Biochemist: The target is the flagellar secretion chaperone FliS from Bacillota: MISNNPYGQYKENTVYTASSEELTLMLYNGLVKFLMQAQIALNENNIEKSNTAIIKAQNIVAEFRGTLDMNYEIAEQLDLLYDYMYRQLLEANIKKDVSIVEEVLVMAKELRNTWEQAMKIARQKNKTAKSG

The starting minibinder is: MPSPEEILASLRERVENASDEQLEAFISAAIGSIGNREFRDVEDALAFAQRKADLIIDDDDSDEEREALYARVAPILLAQYRRKRRRR

Here is the predicted structure of the unmutated complex.
């Protein structure tokens, strides 16, 4: 089932399968939300809102870093990426530079999309394994 | 050191071309301590859930929006608590 209601119906189904994967997706959605709010605030020259939104985005990035299981090789690459995003957001906030926020926003959307695909493929592999 | 763009491309390829082992490693690494955390009791799990929800809460969110978010997050951590408790 593709998501005919990509956000609402998905949540109804996941109540019965609530999982850490879904929580991670919720955090990515929050990160994207706050980066978009930062972009809007900077374009409006609203320094207070831009500062708040950037800090909230950084808190989510820091959570991702603190959560990583460094026993996995891929975690080192994820850690480097999250570190870059955090440092760029700090720079964006100091300079009030919307172009840096936009760079990080693109990266956050790509991470979220990759995560959504990973969840989809894992779900499909579970269905195939059950059928086989 | 790989560039951020190289890391993102590598993650995408890992997911698109994943063996079961590679996909599981990516998911497990990213979920990390959330998936491995053991809670002392229900209150500990709910406090952890609130801290995760607080990361997403906007200053402008209504009380209803905040409660709805908590209602989505809390069952995840309670289910984790119940699973880990059964293993003991």
């Amino acid at each position: 089932m593709i998501s005919n209601n990509p956000y609402g119906q998905y949540k109804e189904n996941t109540v019965y399968t609530a999982s850490s994967e879904e929580l991670t997706l919720m955090l990515y959605n929050g990160l994207v939300k706050f980066l978009m709010q930062a972009q809007i605030a900077l374009n409006e020259n609203n320094i207070e809102k831009s500062n708040t939104a950037i800090i909230k985005a950084q808190n989510i990035v820091a959570e991702f870093r603190g959560t990583l299981d460094m026993n996995y090789e891929i975690a080192e690459q994820l850690d480097l990426l999250y570190d870059y995003m955090y440092r760029q957001l700090l720079e964006a906030n100091i300079k009030k530079d919307v172009s840096i926020v936009e760079e990080v926003l693109v990266m956050a959307k790509e991470l979220r999309n990759t995560w959504e695909q990973a969840m989809k493929i894992a779900r499909q592999k579970n269905k195939t394994a059950k059928s086989g | 050191m790989p560039s951020p763009e190289e890391i993102l491309a590598s993650l995408r390829e890992r997911v698109e071309n994943a063996s079961d082992e590679q996909l599981e490693a990516f998911i497990s690494a990213a979920i990390g301590s959330i998936g491995n955390r053991e809670f002392r009791d229900v209150e500990d799990a709910l406090a952890f859930a609130q801290r995760k929800a607080d990361l997403i809460i906007d200053d402008d969110d209504s009380d209803e929006e905040r409660e709805a978010l908590y209602a989505r997050v809390a069952p995840i951590l309670l289910a984790q608590y119940r699973r880990k408790r059964r293993r003991r």

Structural biologist: All structures here are computed, and their binding effects are predicted rather than measured.

Biochemist: What happens with binder serine 28 to arginine and glycine 32 to alanine?

Structural biologist: The mutant ranks worse, so the starting design remains the parent. Arg28 still lies against target Tyr72. Ala32 reaches target Leu23 and Thr24, but binder Ser33 loses its backbone hydrogen bond to target Thr67, suggesting that the loop shifts without its flexible glycine.

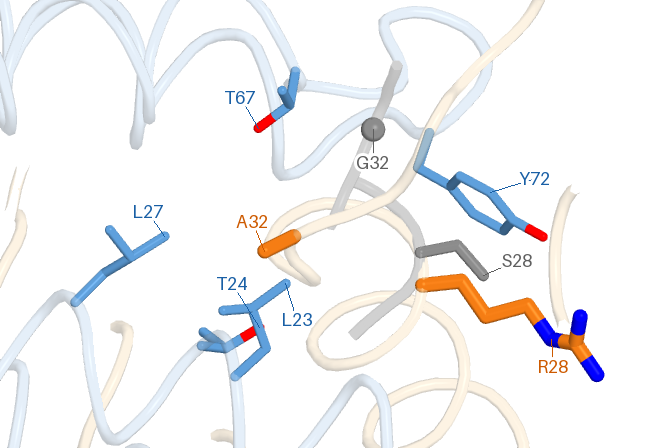
Serine 28 to arginine and glycine 32 to alanine near target Thr24, Thr67 and Tyr72, with the old binder overlaid on the new pose, old side chains gray, new ones orange and target residues blue. Only one of the repeated predictions is pictured each time, with dashes for its possible hydrogen bonds; a bond that most other predictions lack is treated as absent in the text.

Biochemist: And isoleucine 27 to valine with alanine 29 to tyrosine?

Structural biologist: The predicted effect is negative. Val27 keeps isoleucine's contacts, but position 29 loses its backbone hydrogen bond to target Asp69, and binder Phe26 loses some packing. Tyrosine may be too bulky to let this helix sit close.

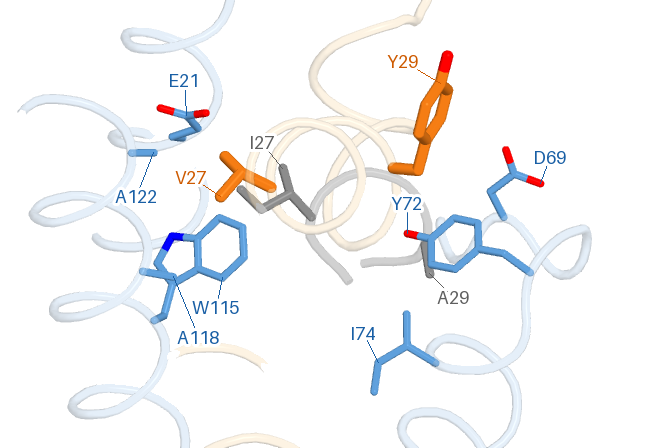
Isoleucine 27 to valine and alanine 29 to tyrosine beside target Asp69, Tyr72 and Trp115.

Biochemist: What about valine 15 to tyrosine with glycine 32 to leucine?

Structural biologist: That ranks far worse. Tyr15 gives up valine's contacts with target Gln117 and Ala118. Leu32 packs widely, including against target Leu27 and Glu63, yet the backbone bond to target Thr67 disappears again. The added packing seems to cost the loop its fit.

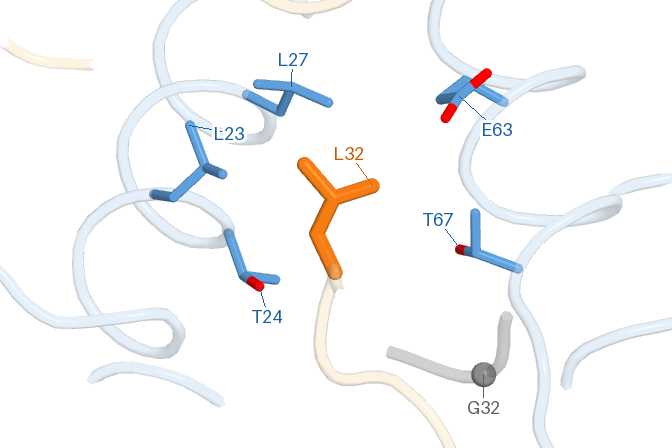
Glycine 32 to leucine near target Thr24, Leu27 and Thr67, with the old binder overlaid.

Biochemist: How do leucine 23 to valine and isoleucine 56 to valine fare?

Structural biologist: They come out behind in the prediction. Binder Val23 no longer reaches target Ala122, and Val56 trades target Met26 for Gly30. Both side chains shrink, so they probably bury less hydrophobic surface.

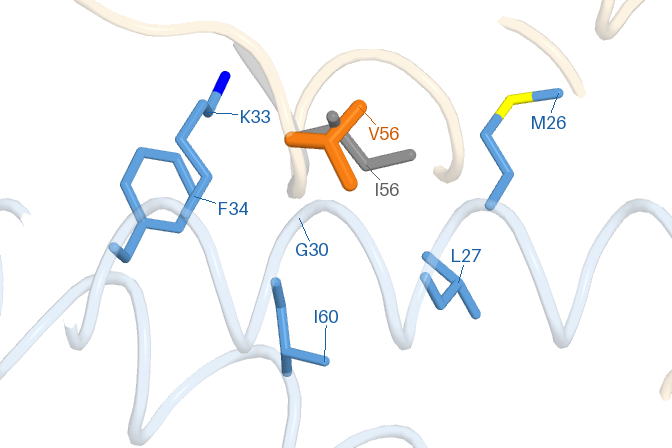
Isoleucine 56 to valine among target Met26, Leu27, Gly30 and Lys33.

Biochemist: And leucine 23 to methionine with leucine 55 to isoleucine?

Structural biologist: The pair is predicted to destabilize the complex. Met23 keeps leucine's contacts and adds target Lys125, while Ile55 exchanges target Leu27 and Asn59 for Ile60. Branching near the backbone may suit position 55 poorly.

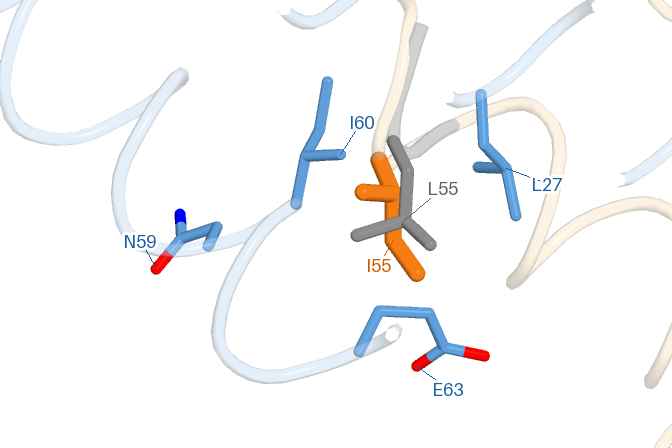
Leucine 55 to isoleucine beside target Leu27, Asn59, Ile60 and Glu63.

Biochemist: What of aspartate 20 to glutamate with leucine 23 to isoleucine?

Structural biologist: The ranking is about the same, and the parent stays. Glu20 touches target Lys125 without the former salt bridge, and Ile23 loses target Ala122. Neither interaction appears essential.

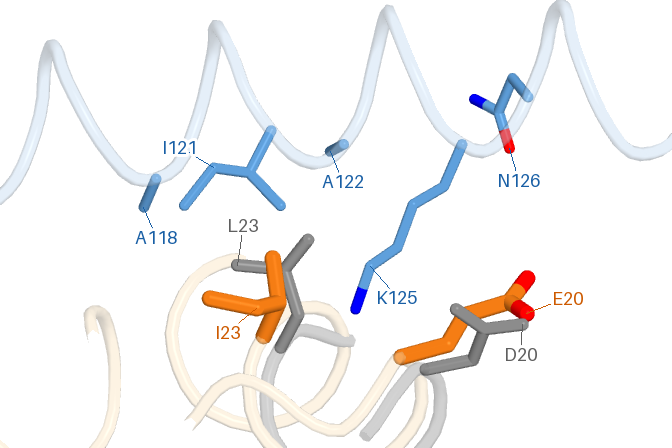
Aspartate 20 to glutamate and leucine 23 to isoleucine near target Ile121, Ala122 and Lys125.

Biochemist: And isoleucine 7 to arginine with serine 33 to alanine?

Structural biologist: The predicted effect is neutral, so neither is kept. Arg7 still packs against target Leu80 and Leu81 and now hydrogen bonds to target Gln77. Ala33 retains the bond to target Thr67, which uses only backbone atoms.

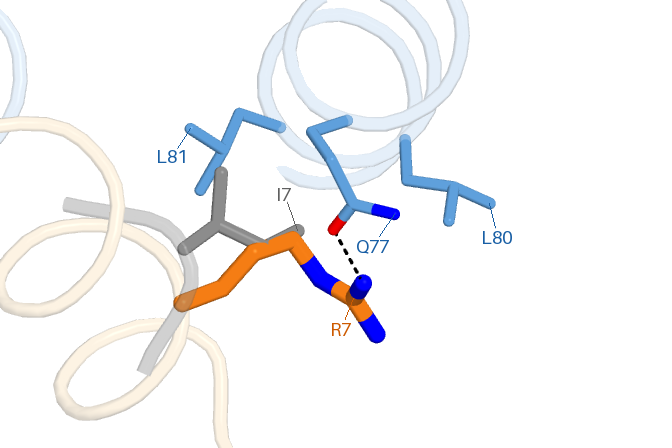
Isoleucine 7 to arginine beside target Gln77, Leu80 and Leu81.

Biochemist: What do isoleucine 31 to proline and leucine 69 to valine do?

Structural biologist: They rank worse. Position 31 leaves target Ser20, Glu21 and Trp115 for Thr24 and Phe64, and the backbone bond to target Thr67 goes. Proline plausibly distorts the end of the binder's second helix. Position 69 only grazes target Met26 either way.

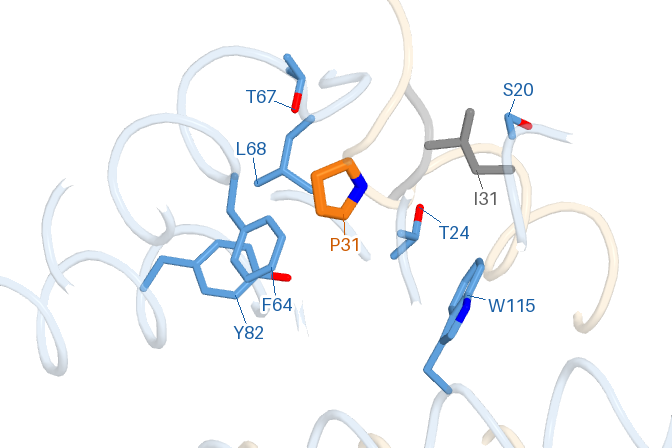
Isoleucine 31 to proline among target Ser20, Thr24, Phe64 and Trp115.

Biochemist: How about serine 33 to leucine with isoleucine 57 to tyrosine?

Structural biologist: This mutant falls behind in the prediction. Both loop residues keep their backbone bonds, to target Thr67 and Lys56 respectively, and Leu33 adds packing against that threonine. The contacts don't explain the decline.

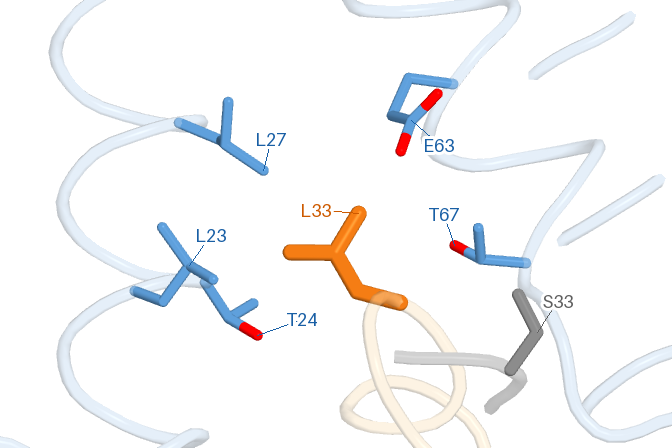
Serine 33 to leucine near target Glu63 and Thr67, with the old binder overlaid.

Biochemist: And arginine 14 to tryptophan with isoleucine 56 to lysine?

Structural biologist: The predicted effect is strongly negative. The binder cannot be placed reliably, so its new contacts are unknown. In the parent, Arg14 rests on target Ile74, and Ile56 on target Met26 and Leu27. A lysine charge on that hydrophobic patch could be costly, though the tryptophan may also contribute.

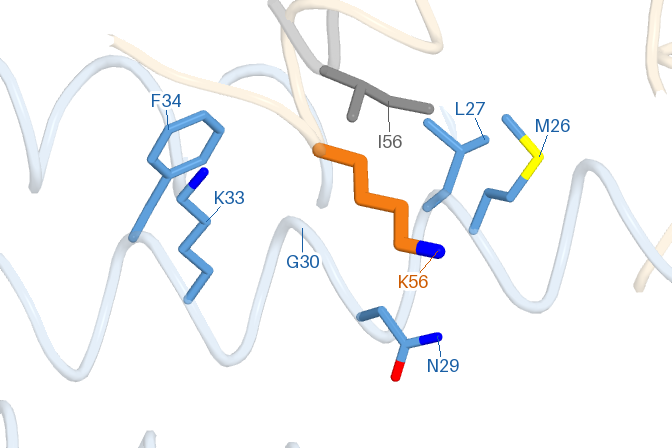
Isoleucine 56 to lysine near target Met26, Leu27 and Lys33.

Biochemist: What about lysine 52 to glycine with aspartate 61 to serine?

Structural biologist: They are predicted to destabilize the complex. Gly52 loses lysine's packing against target Leu23 and its salt bridge to target Glu63, although binder Arg51 takes over that pairing. Glycine may also loosen the third helix. Ser61 loses only a glancing contact with target Lys33.

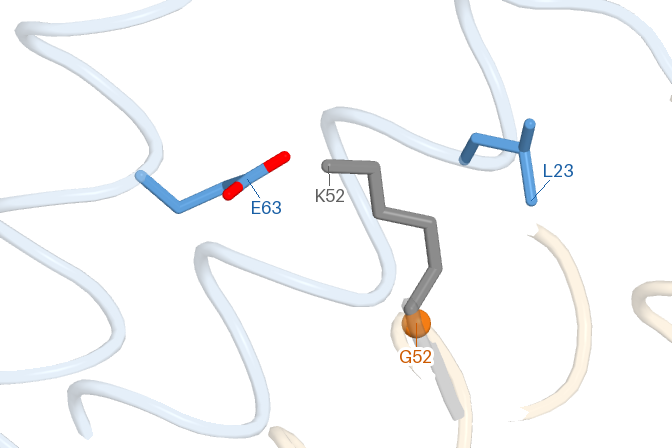
Lysine 52 to glycine beside target Leu23 and Glu63.

Biochemist: And leucine 55 to valine with arginine 72 to leucine?

Structural biologist: That comes out far behind in the prediction. Leu72 still meets target Met26, but Val55 touches only target Ile60, losing Leu27, Asn59 and Glu63. Together with the isoleucine mutant, this suggests that leucine's shape matters at 55, though neither mutation is tested alone.

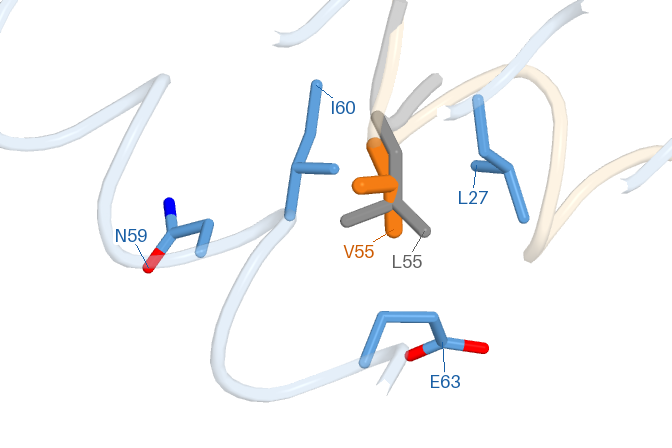
Leucine 55 to valine among target Leu27, Asn59, Ile60 and Glu63.

Biochemist: How do proline 4 to phenylalanine and glycine 32 to serine fare?

Structural biologist: They rank worse. Phe4 adds target Leu81 to proline's contacts, and Ser32 bonds to target Thr24. As with alanine and leucine at 32, however, the neighboring backbone bond to target Thr67 is lost, which points toward a need for glycine.

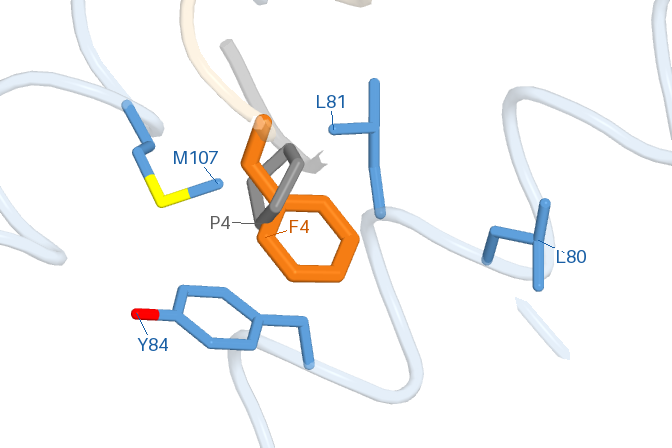
Proline 4 to phenylalanine near target Leu81, Tyr84 and Met107.

Biochemist: And isoleucine 27 to lysine with aspartate 59 to arginine?

Structural biologist: The prediction is roughly level, so the parent stands. Lys27 keeps the packing against target Trp115 and forms a salt bridge with target Glu21, while Arg59 loses aspartate's bridge to target Lys56. The two may cancel.

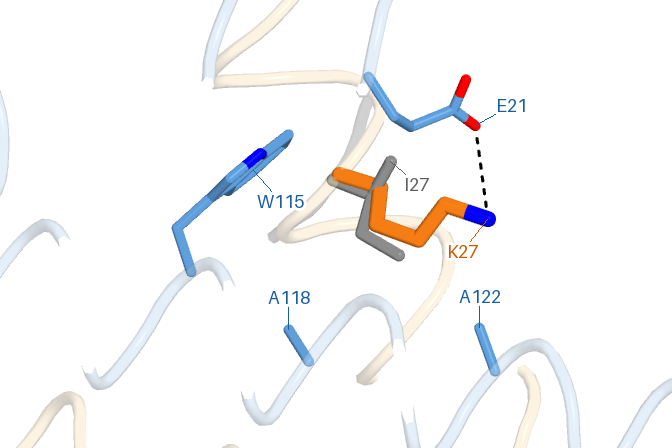
Isoleucine 27 to lysine beside target Glu21, Trp115 and Ala122.

Biochemist: What about asparagine 36 to arginine with leucine 69 to valine?

Structural biologist: This pair is predicted to stabilize the complex, and the mutant becomes the parent. Asn36 only brushes target Asp69, whereas the longer, positive Arg36 forms a salt bridge with it. Elsewhere, binder Asp54 gains a backbone hydrogen bond to target Lys56. Val69 remains peripheral, so arginine is the likelier contributor, though its effect isn't isolated.

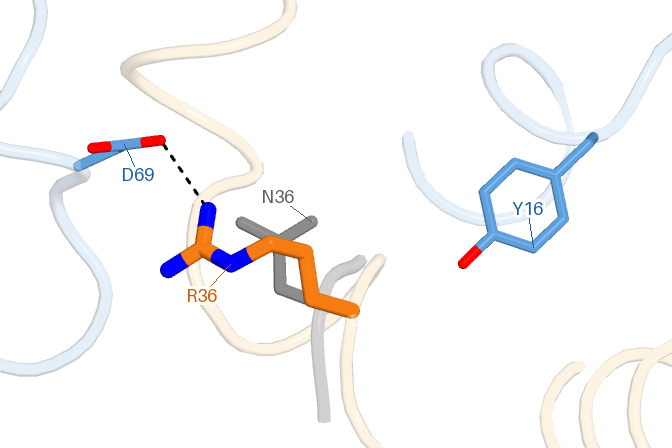
Asparagine 36 to arginine near target Tyr16 and Asp69.

Biochemist: And valine 15 to leucine with alanine 79 to valine?

Structural biologist: Against the new parent, the predicted effect is negative. Binder Leu15 loses target Gln117, while Val79 gains a contact with the target's own Val15. Tyrosine at binder position 15 loses that glutamine too, so larger side chains may fit poorly there.

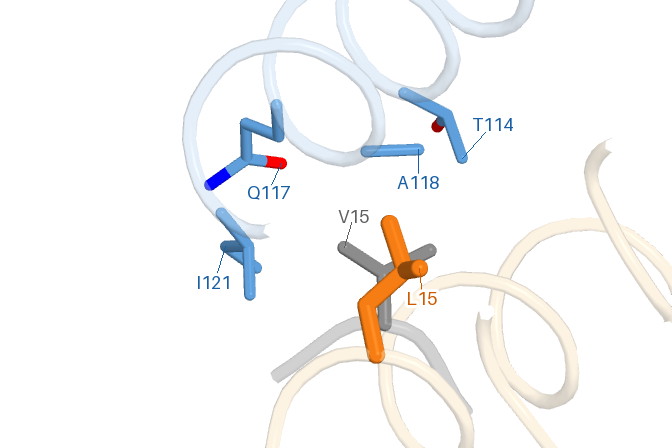
Valine 15 to leucine beside target Thr114, Gln117 and Ala118.

Biochemist: What do arginine 14 to tyrosine and aspartate 58 to serine do?

Structural biologist: They come out ahead in the prediction, and both join the parent. Tyr14 keeps the contact with target Ile74, whose hydrophobic side chain may prefer a ring. Ser58 stays against target Phe34 but loses the hydrogen bond to target Gln37. Meanwhile, binder Ser10 bonds to target Gln77, and binder Asp61 forms a salt bridge with target Lys33, so the benefit could be partly indirect.

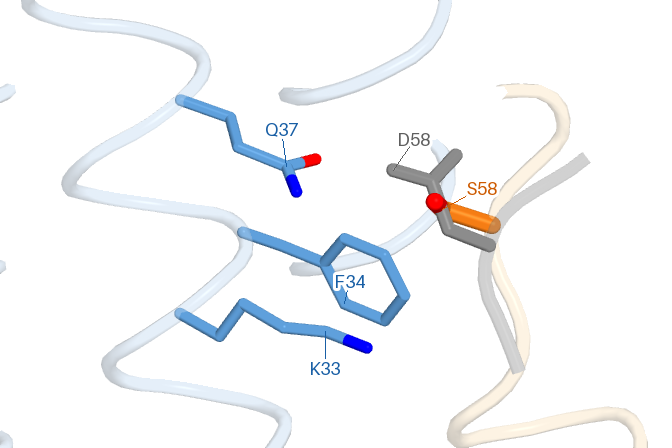
Aspartate 58 to serine near target Lys33, Phe34 and Gln37.

Biochemist: How about isoleucine 31 to histidine with valine 73 to tryptophan?

Structural biologist: The mutant ranks worse. His31 loses target Glu21. Trp73 reaches target Leu27, but binder Lys52 no longer packs against target Leu23, perhaps because the large ring crowds that surface.

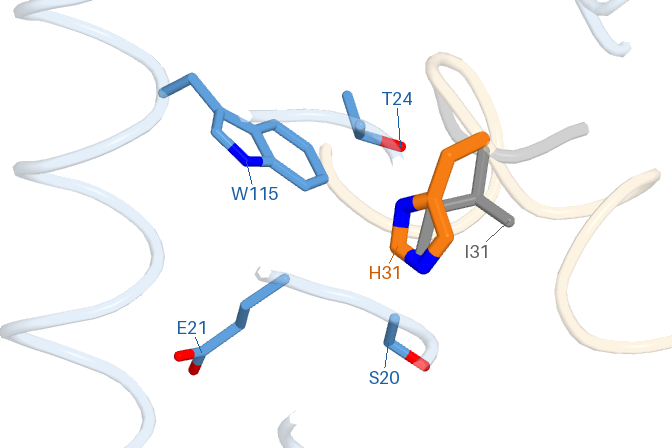
Isoleucine 31 to histidine among target Ser20, Glu21 and Trp115.

Biochemist: And alanine 29 to glycine with aspartate 61 to isoleucine?

Structural biologist: They are predicted to destabilize the complex greatly. Gly29 keeps the backbone bond to target Asp69 but lacks the methyl group that meets target Tyr72 and Ala75, and it may weaken the helix. Ile61 cannot form the salt bridge to target Lys33. Either loss could matter.

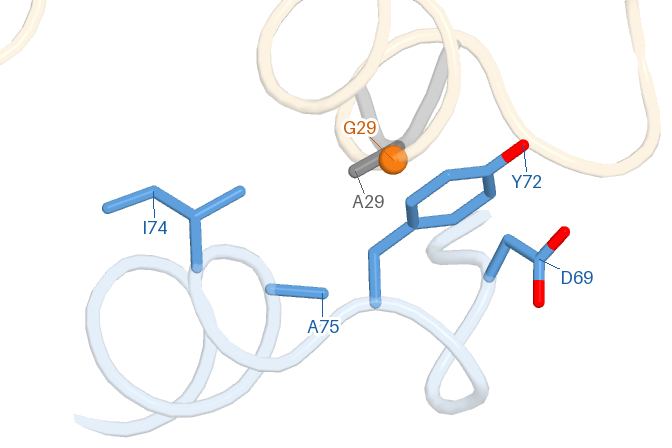
Alanine 29 to glycine beside target Asp69, Tyr72 and Ala75.

Biochemist: Which design ranks best overall?

Structural biologist: The one carrying arginine 14 to tyrosine, asparagine 36 to arginine, aspartate 58 to serine and leucine 69 to valine. It ranks far better than the start, with a confidently predicted interface.

Its sequence is: MPSPEEILASLREYVENASDEQLEAFISAAIGSIGRREFRDVEDALAFAQRKADLIISDDDSDEEREAVYARVAPILLAQYRRKRRRR

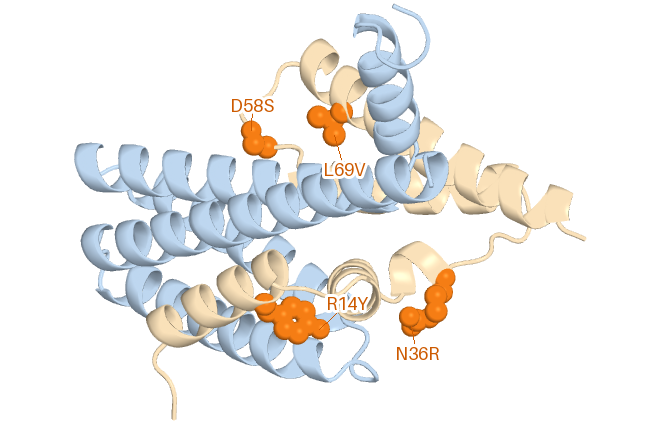
The whole final complex, with the target pale blue, the binder pale orange and side chains that differ from the start as orange spheres.

Biochemist: What does this target want from a binder?

Structural biologist: The predictions favor closely fitted hydrophobic packing supported by complementary charges, although paired mutations make each position's preference an inference. Binder Leu8, Leu11, Val15, Phe26 and Ile31 cover the target surface that includes Leu78, Leu81, Thr114 and Trp115. Binder Leu55, Ile56 and Val73 cover target Leu23, Met26 and Leu27. Shape seems to count, with valine favored at 15, alanine at 29, leucine at 55 and isoleucine at 31 and 56. Tyrosine at 14 and serine at 58 are favored as a pair.

Binder positions 29 and 33 make backbone bonds to target Asp69 and Thr67, the latter apparently helped by glycine at 32. The favored charges are Arg36, Lys52 and Asp61, facing target Asp69, Glu63 and Lys33 respectively, while positions 7 and 27 seem to tolerate long, positive side chains. In the binder, the predictions argue against replacing Gly32, adding bulk at 15 or 29, putting glycine or proline into the contacting helices, branching near the backbone at 55, or placing a positive charge at 56.